# A nanobody interface with acylphosphatase

The target is acylphosphatase from Gammaproteobacteria: MIKHYRVTGRVQGVFFRGSTQVVARKLGLAGWVRNCEDGSVEALASGEQAALQNFERWLANGPEMAKVSDVNVQLLVPSDADFARLVEKLSRDFDIL

The starting nanobody, numbered sequentially along its chain: QVQLVEYGGGSVQAGGYLRLSCVASGSISSFDLMGWYRQAPGKERELVASILTDGTTDYADSVKGRFTISRDNAKNTVYLQMNSLKPEDTAVYYCAAISIDRGSKTYWGQGTQVTVSS

All structures and outcomes here are computed predictions, and none has been tested by experiment.

## Around the target's Phe15 and the nearby helix

Round 1 tries L33W/D58E. The binder's Leu33, in CDR1, rests against the target's Phe15 and Gly18, while its Asp58, in CDR2, forms a salt bridge with the target's Arg17. Predicted affinity for this variant goes down sharply, and the starting design remains the running best. The variant cannot be placed reliably on the target, so there are no new contacts to read. Tryptophan may be too bulky here, or the longer glutamate may misalign the salt bridge.

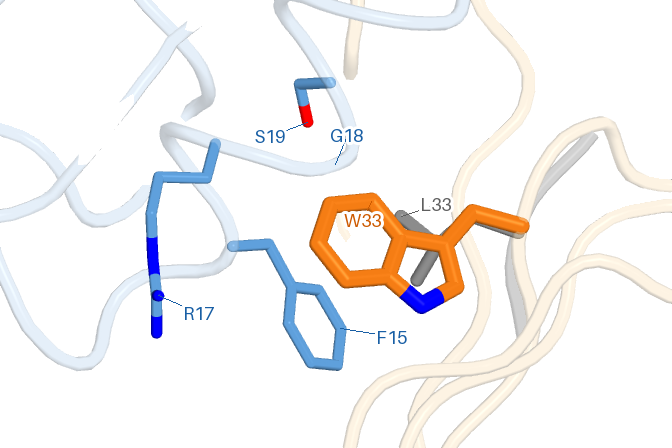
L33W is shown by the target's Phe15, Arg17, Gly18 and Ser19, with the old side chain gray, the new one orange and target residues blue. Dashes in these pictures mark polar contacts in a single prediction; the text goes by what most predictions agree on, which may be fewer bonds.

Round 2 brings I98S/I100W to CDR3. The binder's Ile98 touches the target's Phe15, and its Ile100 lies on the target helix at Ser19, Val22 and Val23. As a result of the pair, much predicted affinity is lost, and neither mutation is kept. No dependable complex emerges. Serine gives up nonpolar surface and tryptophan demands more room, so either could spoil the fit.

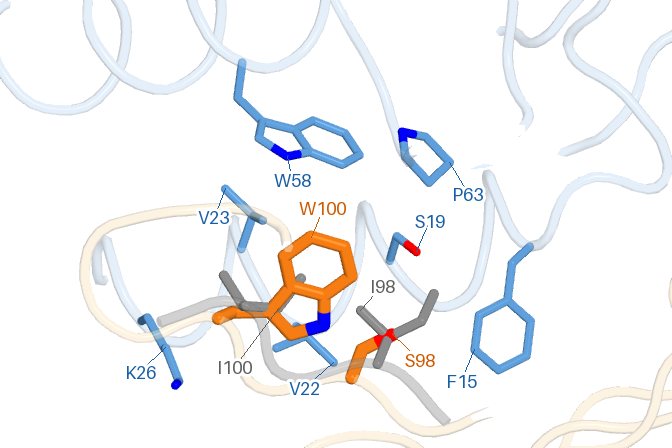
I98S/I100W is shown with the target's Phe15, Ser19, Val22, Val23 and Trp58.

Round 3 tests D32E/D58V. The binder's Asp32 contacts the target's Val22 and pairs with its Lys26, while the binder's Asp58 pairs with the target's Arg17. The modelled complex is likely looser than with the running best, which stays. Its geometry is uncertain. Valine cannot form a salt bridge, a plausible cost, though the extra length at position 32 may also matter.

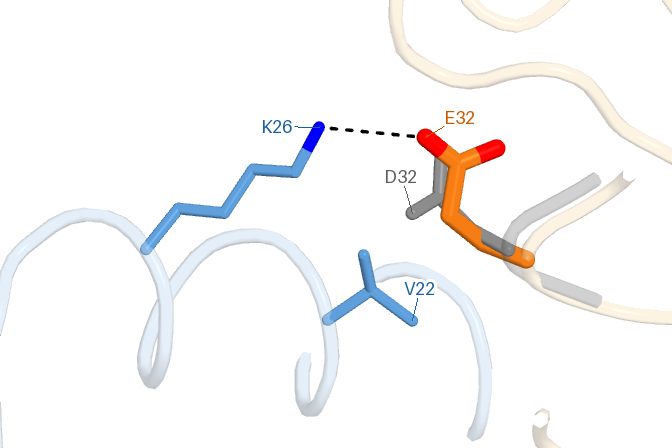
D32E is shown beside the target's Val22 and Lys26.

Round 4 makes one mutation, L52F, where the CDR2 leucine leans on the target's Gln21 and Val22. Under L52F, predicted binding is worse, and leucine stays. No clear binding arrangement is found. Both side chains are hydrophobic, so shape is the likely issue: a rigid ring may fit this helix face less easily.

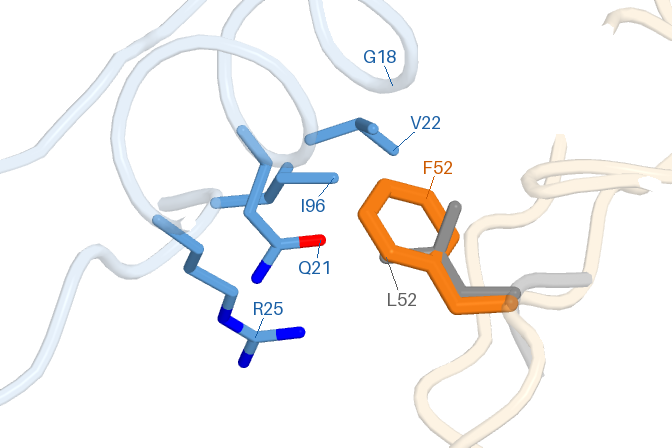
L52F is shown with the target's Gly18, Gln21, Val22 and Arg25.

Round 5 combines D32S/G35H/D101L. The binder's Asp32 and Asp101 both form salt bridges with the target's Lys26, Asp32 also meets its Val22, and the binder's Gly35 grazes its Phe15. Predicted affinity falls steeply, and all three mutations are dropped. The variant has no trustworthy placement. Removing the lysine's acidic partners may be responsible, as may crowding Phe15 with a histidine.

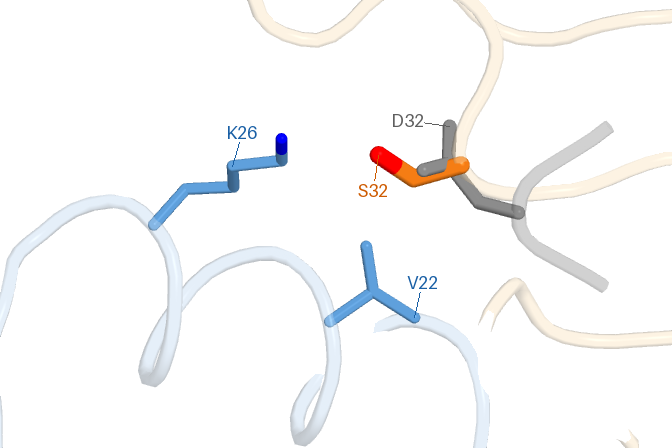
D32S is shown beside the target's Val22 and Lys26.

Round 6 returns to CDR3 with I98T/I100K, replacing the isoleucines that meet the target's Phe15 and its Ser19, Val22 and Val23. With this pair, predicted affinity is lost, and the running best stands. The complex is again poorly defined. Threonine adds polarity beside an aromatic ring, and lysine brings charge to a largely nonpolar patch near the target's own Lys26. With round 2, this suggests that at least one of these positions prefers an aliphatic side chain.

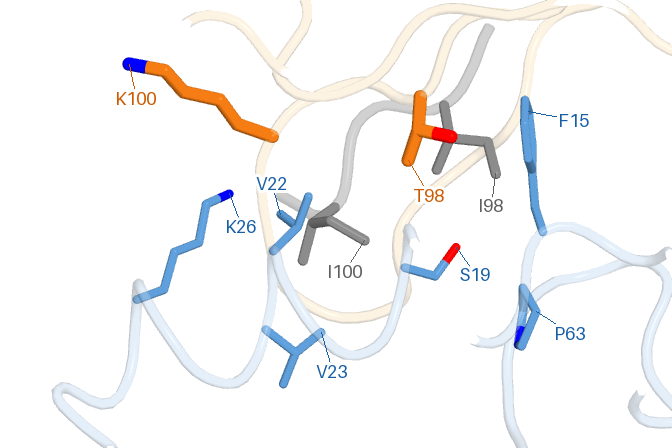
I98T/I100K is shown with the target's Phe15, Ser19, Val22, Val23 and Lys26.

## The margins of CDR3 and CDR2

Round 7 tries T106H. The binder's Thr106 makes a backbone hydrogen bond with the target's Glu64. The predicted complex is likely no different in strength from the running best, so threonine stays. His106 preserves that bond and reaches the target's Phe15 and Met65, but the binder's Tyr37 loses its hydrogen bond and packing with the target's Gly13. Gain and loss may cancel.

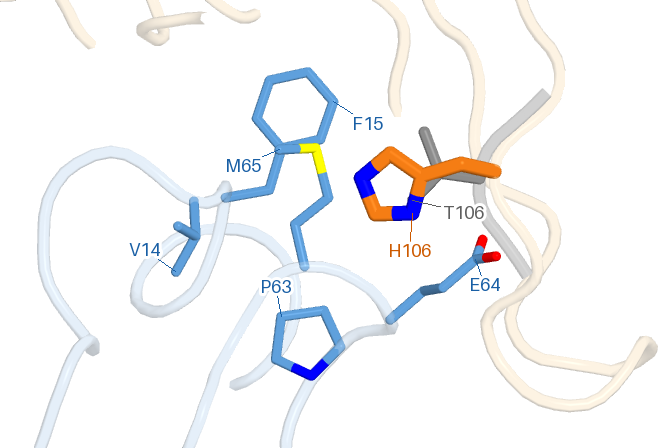
T106H is shown with the target's Phe15, Pro63, Glu64 and Met65.

Round 8 tests T56I, at a CDR2 threonine that only brushes the target's Gln21 and Arg25. Under T56I, predicted binding is essentially unaffected, and the mutation is not adopted. Isoleucine brushes the same residues, probably too lightly for its greater hydrophobicity to count.

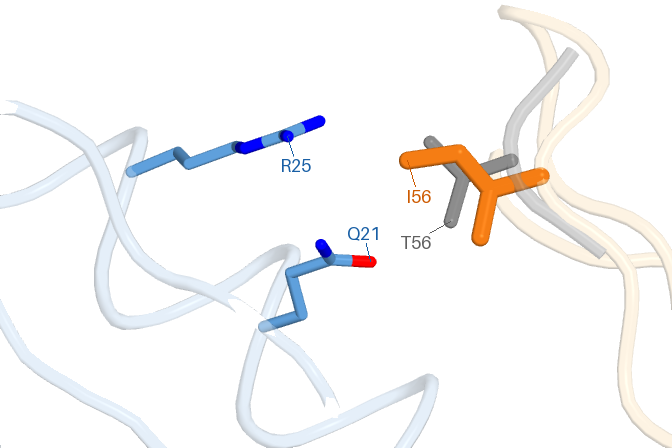
T56I is shown near the target's Gln21 and Arg25.

## Both sides of the target's Phe15

Round 9 introduces L33I/S104A. The binder's Leu33 contacts the target's Phe15 and Gly18, while its Ser104 hydrogen-bonds to the target's Trp58 and touches Pro63. Predicted affinity goes up, and this variant becomes the running best. Ile33 keeps leucine's contacts and adds the target's Ser19. Ala104 gives up the bond to Trp58, stays against Pro63 and gains a backbone-to-backbone hydrogen bond with the target's Glu64. Elsewhere, the binder's Tyr37 loses its packing against the target's Gly13. A closer fit to the helix or better backbone pairing could explain the gain, and neither mutation can be credited alone.

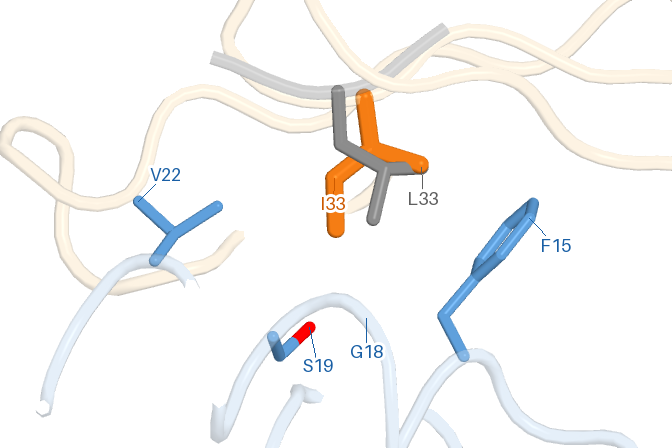
L33I is shown with the target's Phe15, Gly18, Ser19 and Val22.

Round 10 applies I33L/A104G/T106I. The binder's Ile33 touches the target's Phe15, Gly18 and Ser19, its Ala104 touches the target's Pro63, and both Ala104 and Thr106 bond through their backbones to the target's Glu64. As a result of these mutations, a great deal of predicted affinity is lost, and they are discarded. No reliable complex is obtained. Returning to leucine may undo a useful contact and glycine may make CDR3 too flexible, but the three effects cannot be separated.

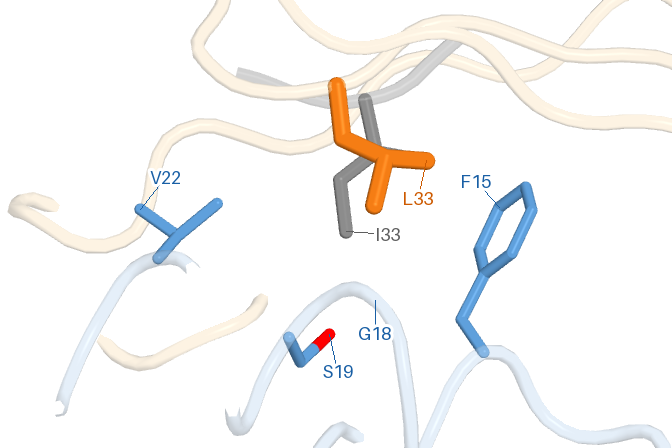
I33L is shown with the target's Phe15, Gly18, Ser19 and Val22.

Round 11 tries I33L/S99L/T106V. The binder's Ile33 and Thr106 have the contacts just described, and its Ser99 has no lasting contact with the target. The modelled complex is likely far looser than with the running best, which is retained. The binder's position is unresolved. Rounds 10 and 11 share I33L, which hints that isoleucine is preferred. Yet the starting design forms a defined complex with Leu33, so the accompanying mutations probably matter too.

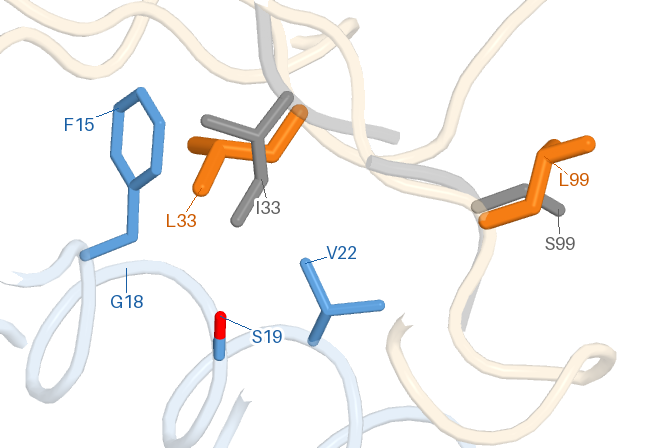
I33L/S99L is shown with the target's Phe15, Gly18, Ser19 and Val22.

Round 12 pairs T56I/T106I. The binder's Thr56 now skims the target's Gln21 and Ile96, and its Thr106 holds the backbone bond to the target's Glu64. Under this pair, predicted binding is worse, and both threonines stay. Ile56 adds a faint contact with the target's Arg25. Ile106 keeps the backbone bond and meets the target's Phe15 and Met65, while the binder's Tyr37 settles back against the target's Gly13. These contacts look favorable and do not explain the decline.

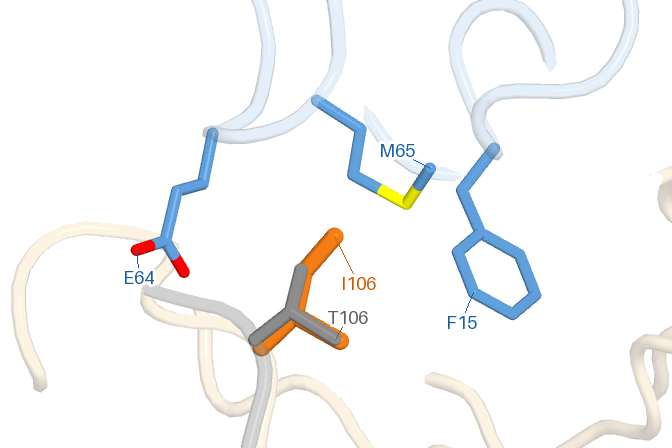
T106I is shown with the target's Phe15, Glu64 and Met65.

## Along the target's loop from Asn61 to Met65

Round 13 tests D54S/T56I/A104R. The binder's Asp54 forms a salt bridge with the target's Arg25, its Thr56 skims the target's Gln21 and Ile96, and its Ala104 meets the target's Pro63 and Glu64. Predicted affinity rises, and all three mutations enter the running best. Ser54 has no persistent contact, Ile56 remains peripheral, and the binder's Leu52 loses touch with the target's Gln21. Arg104, however, lies along the target from Asn61 to Glu64, hydrogen-bonds to the backbone of Asn61, Gly62 and Pro63, and keeps the backbone pairing with Glu64. Arginine's long chain and hydrogen-bond donors suit a run of exposed carbonyls, making it the likeliest contributor, though this round does not isolate it.

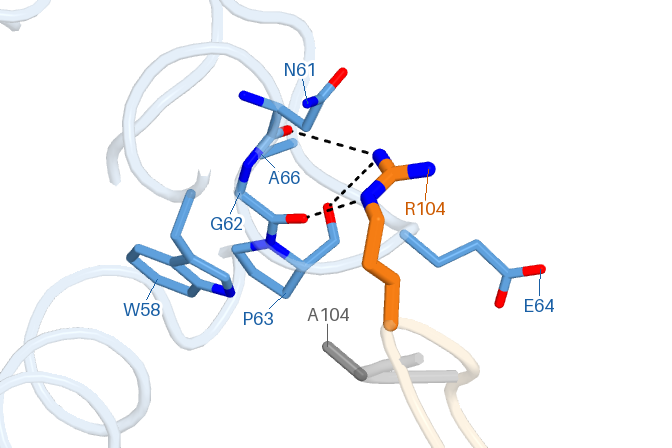
A104R is shown with the target's Trp58, Asn61, Gly62, Pro63 and Glu64.

Round 14 makes T106I alone. The binder's Thr106 now touches the target's Met65 as well as bonding to its Glu64. As a result of T106I, predicted affinity is gained, and the mutation is carried forward. Ile106 retains both contacts and adds the target's Phe15. The binder's Ile98 also reaches the target's Pro63, and its Ile100 reaches the target's Lys26. A nonpolar side chain plausibly suits the space between phenylalanine and methionine, but the benefit appears to depend on context. This design differs from the weaker variant of round 12 only by Ser54 and Arg104, and the arginine may hold CDR3 where isoleucine can help.

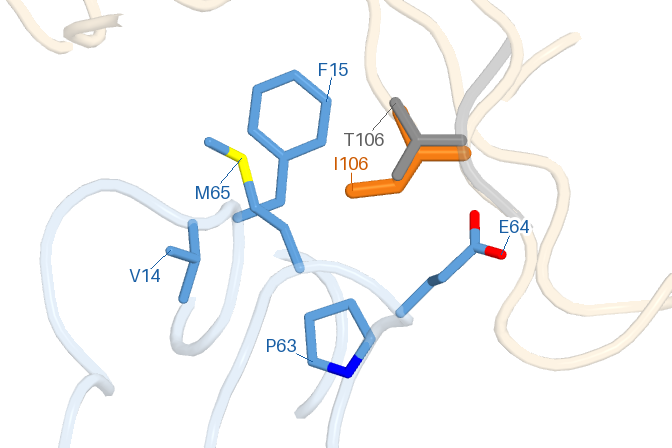
T106I is shown with the target's Phe15, Pro63, Glu64 and Met65.

Round 15 tries I98L, where the binder's isoleucine sits against the target's Phe15 and Pro63. The modelled complex is likely tighter than with the running best, and the variant takes its place. Leu98 makes only light contact with the target's Phe15, Ser19 and Pro63, so the contacts do not account for the gain. Moving the branch point away from the backbone might ease strain while keeping the position nonpolar.

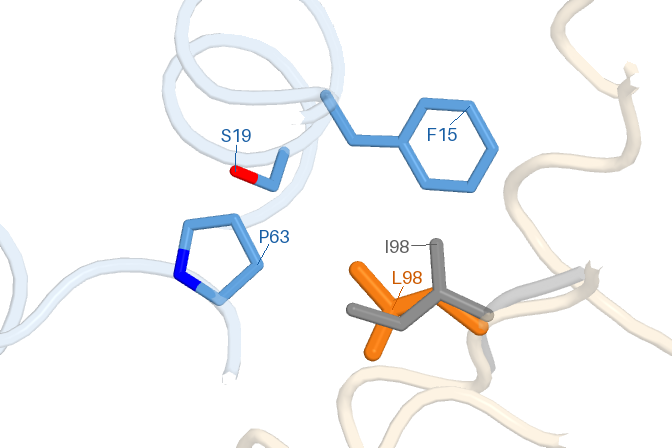
I98L is shown with the target's Phe15, Ser19 and Pro63.

Round 16 tests R104G. The binder's Arg104 lies against the target's Trp58, Asn61, Pro63 and Glu64, bonds to the backbone of Asn61 and Gly62, and pairs backbone to backbone with Glu64. Under R104G, predicted binding is worse, so arginine stays. Gly104 keeps only the backbone pairing, and the binder's Ile100 loses contact with the target's Lys26. This single change suggests that the arginine side chain matters, both through its own contacts and by steadying CDR3.

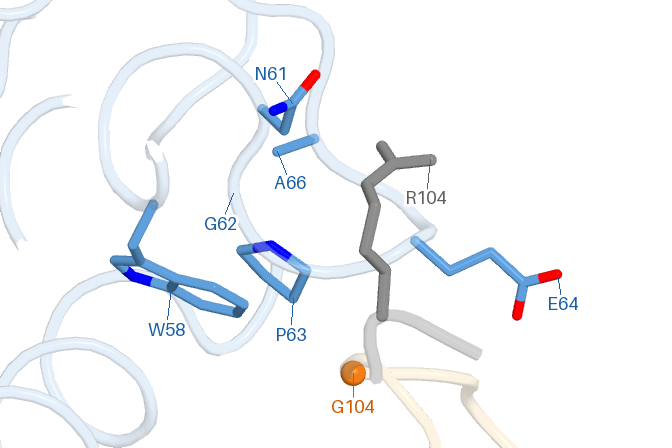
R104G is shown with the target's Trp58, Asn61, Gly62, Pro63 and Glu64.

## The interface as a whole

The overall best is the design from round 15, carrying L33I/D54S/T56I/I98L/S104R/T106I relative to the start. Its interface is modelled with confidence, and it is predicted to bind far better than the starting nanobody.

Its sequence is: QVQLVEYGGGSVQAGGYLRLSCVASGSISSFDIMGWYRQAPGKERELVASILTSGITDYADSVKGRFTISRDNAKNTVYLQMNSLKPEDTAVYYCAALSIDRGRKIYWGQGTQVTVSS

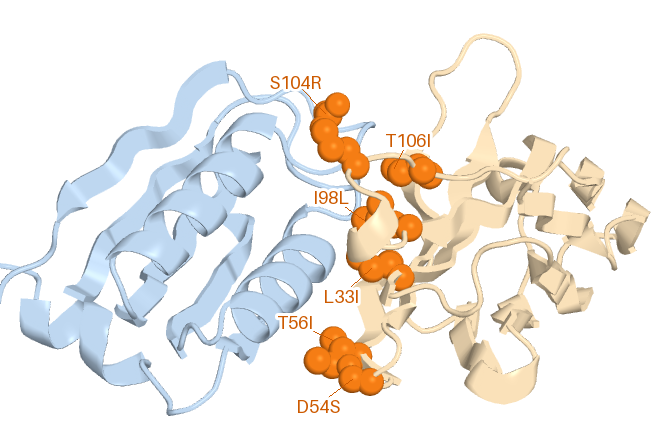
The whole final complex is shown with the target pale blue, the binder pale orange and the side chains that differ from the start as orange spheres.

The predictions favor a largely nonpolar enclosure for the target's Phe15, formed by the binder's Ile33, Tyr37, Leu47, Ser50, Ala96 and Ile106, with Leu98 at its edge. The binder's Tyr37, Ile106 and Trp108 also cover the target's Met65. Against the target helix, medium-sized aliphatic side chains are favored at binder positions 33, 52 and 100.

Along the target's loop, the predictions favor arginine at binder position 104, backbone hydrogen bonds from positions 104 and 106 to the target's Glu64, and isoleucine at 106 once Ser54 and Arg104 are present. The binder's Asp58 and Asp101 keep salt bridges to the target's Arg17 and Lys26, although neither is tested alone. The bridge to the target's Arg25 appears dispensable, and binder position 56 seems to offer little.

The clearest things to avoid are phenylalanine at binder position 52 and glycine at 104. On the weaker evidence of combined mutations, the predictions also disfavor tryptophan at 33 or 100, polar or charged replacements at 98 and 100, and removal of the acids facing the target's Arg17 and Lys26.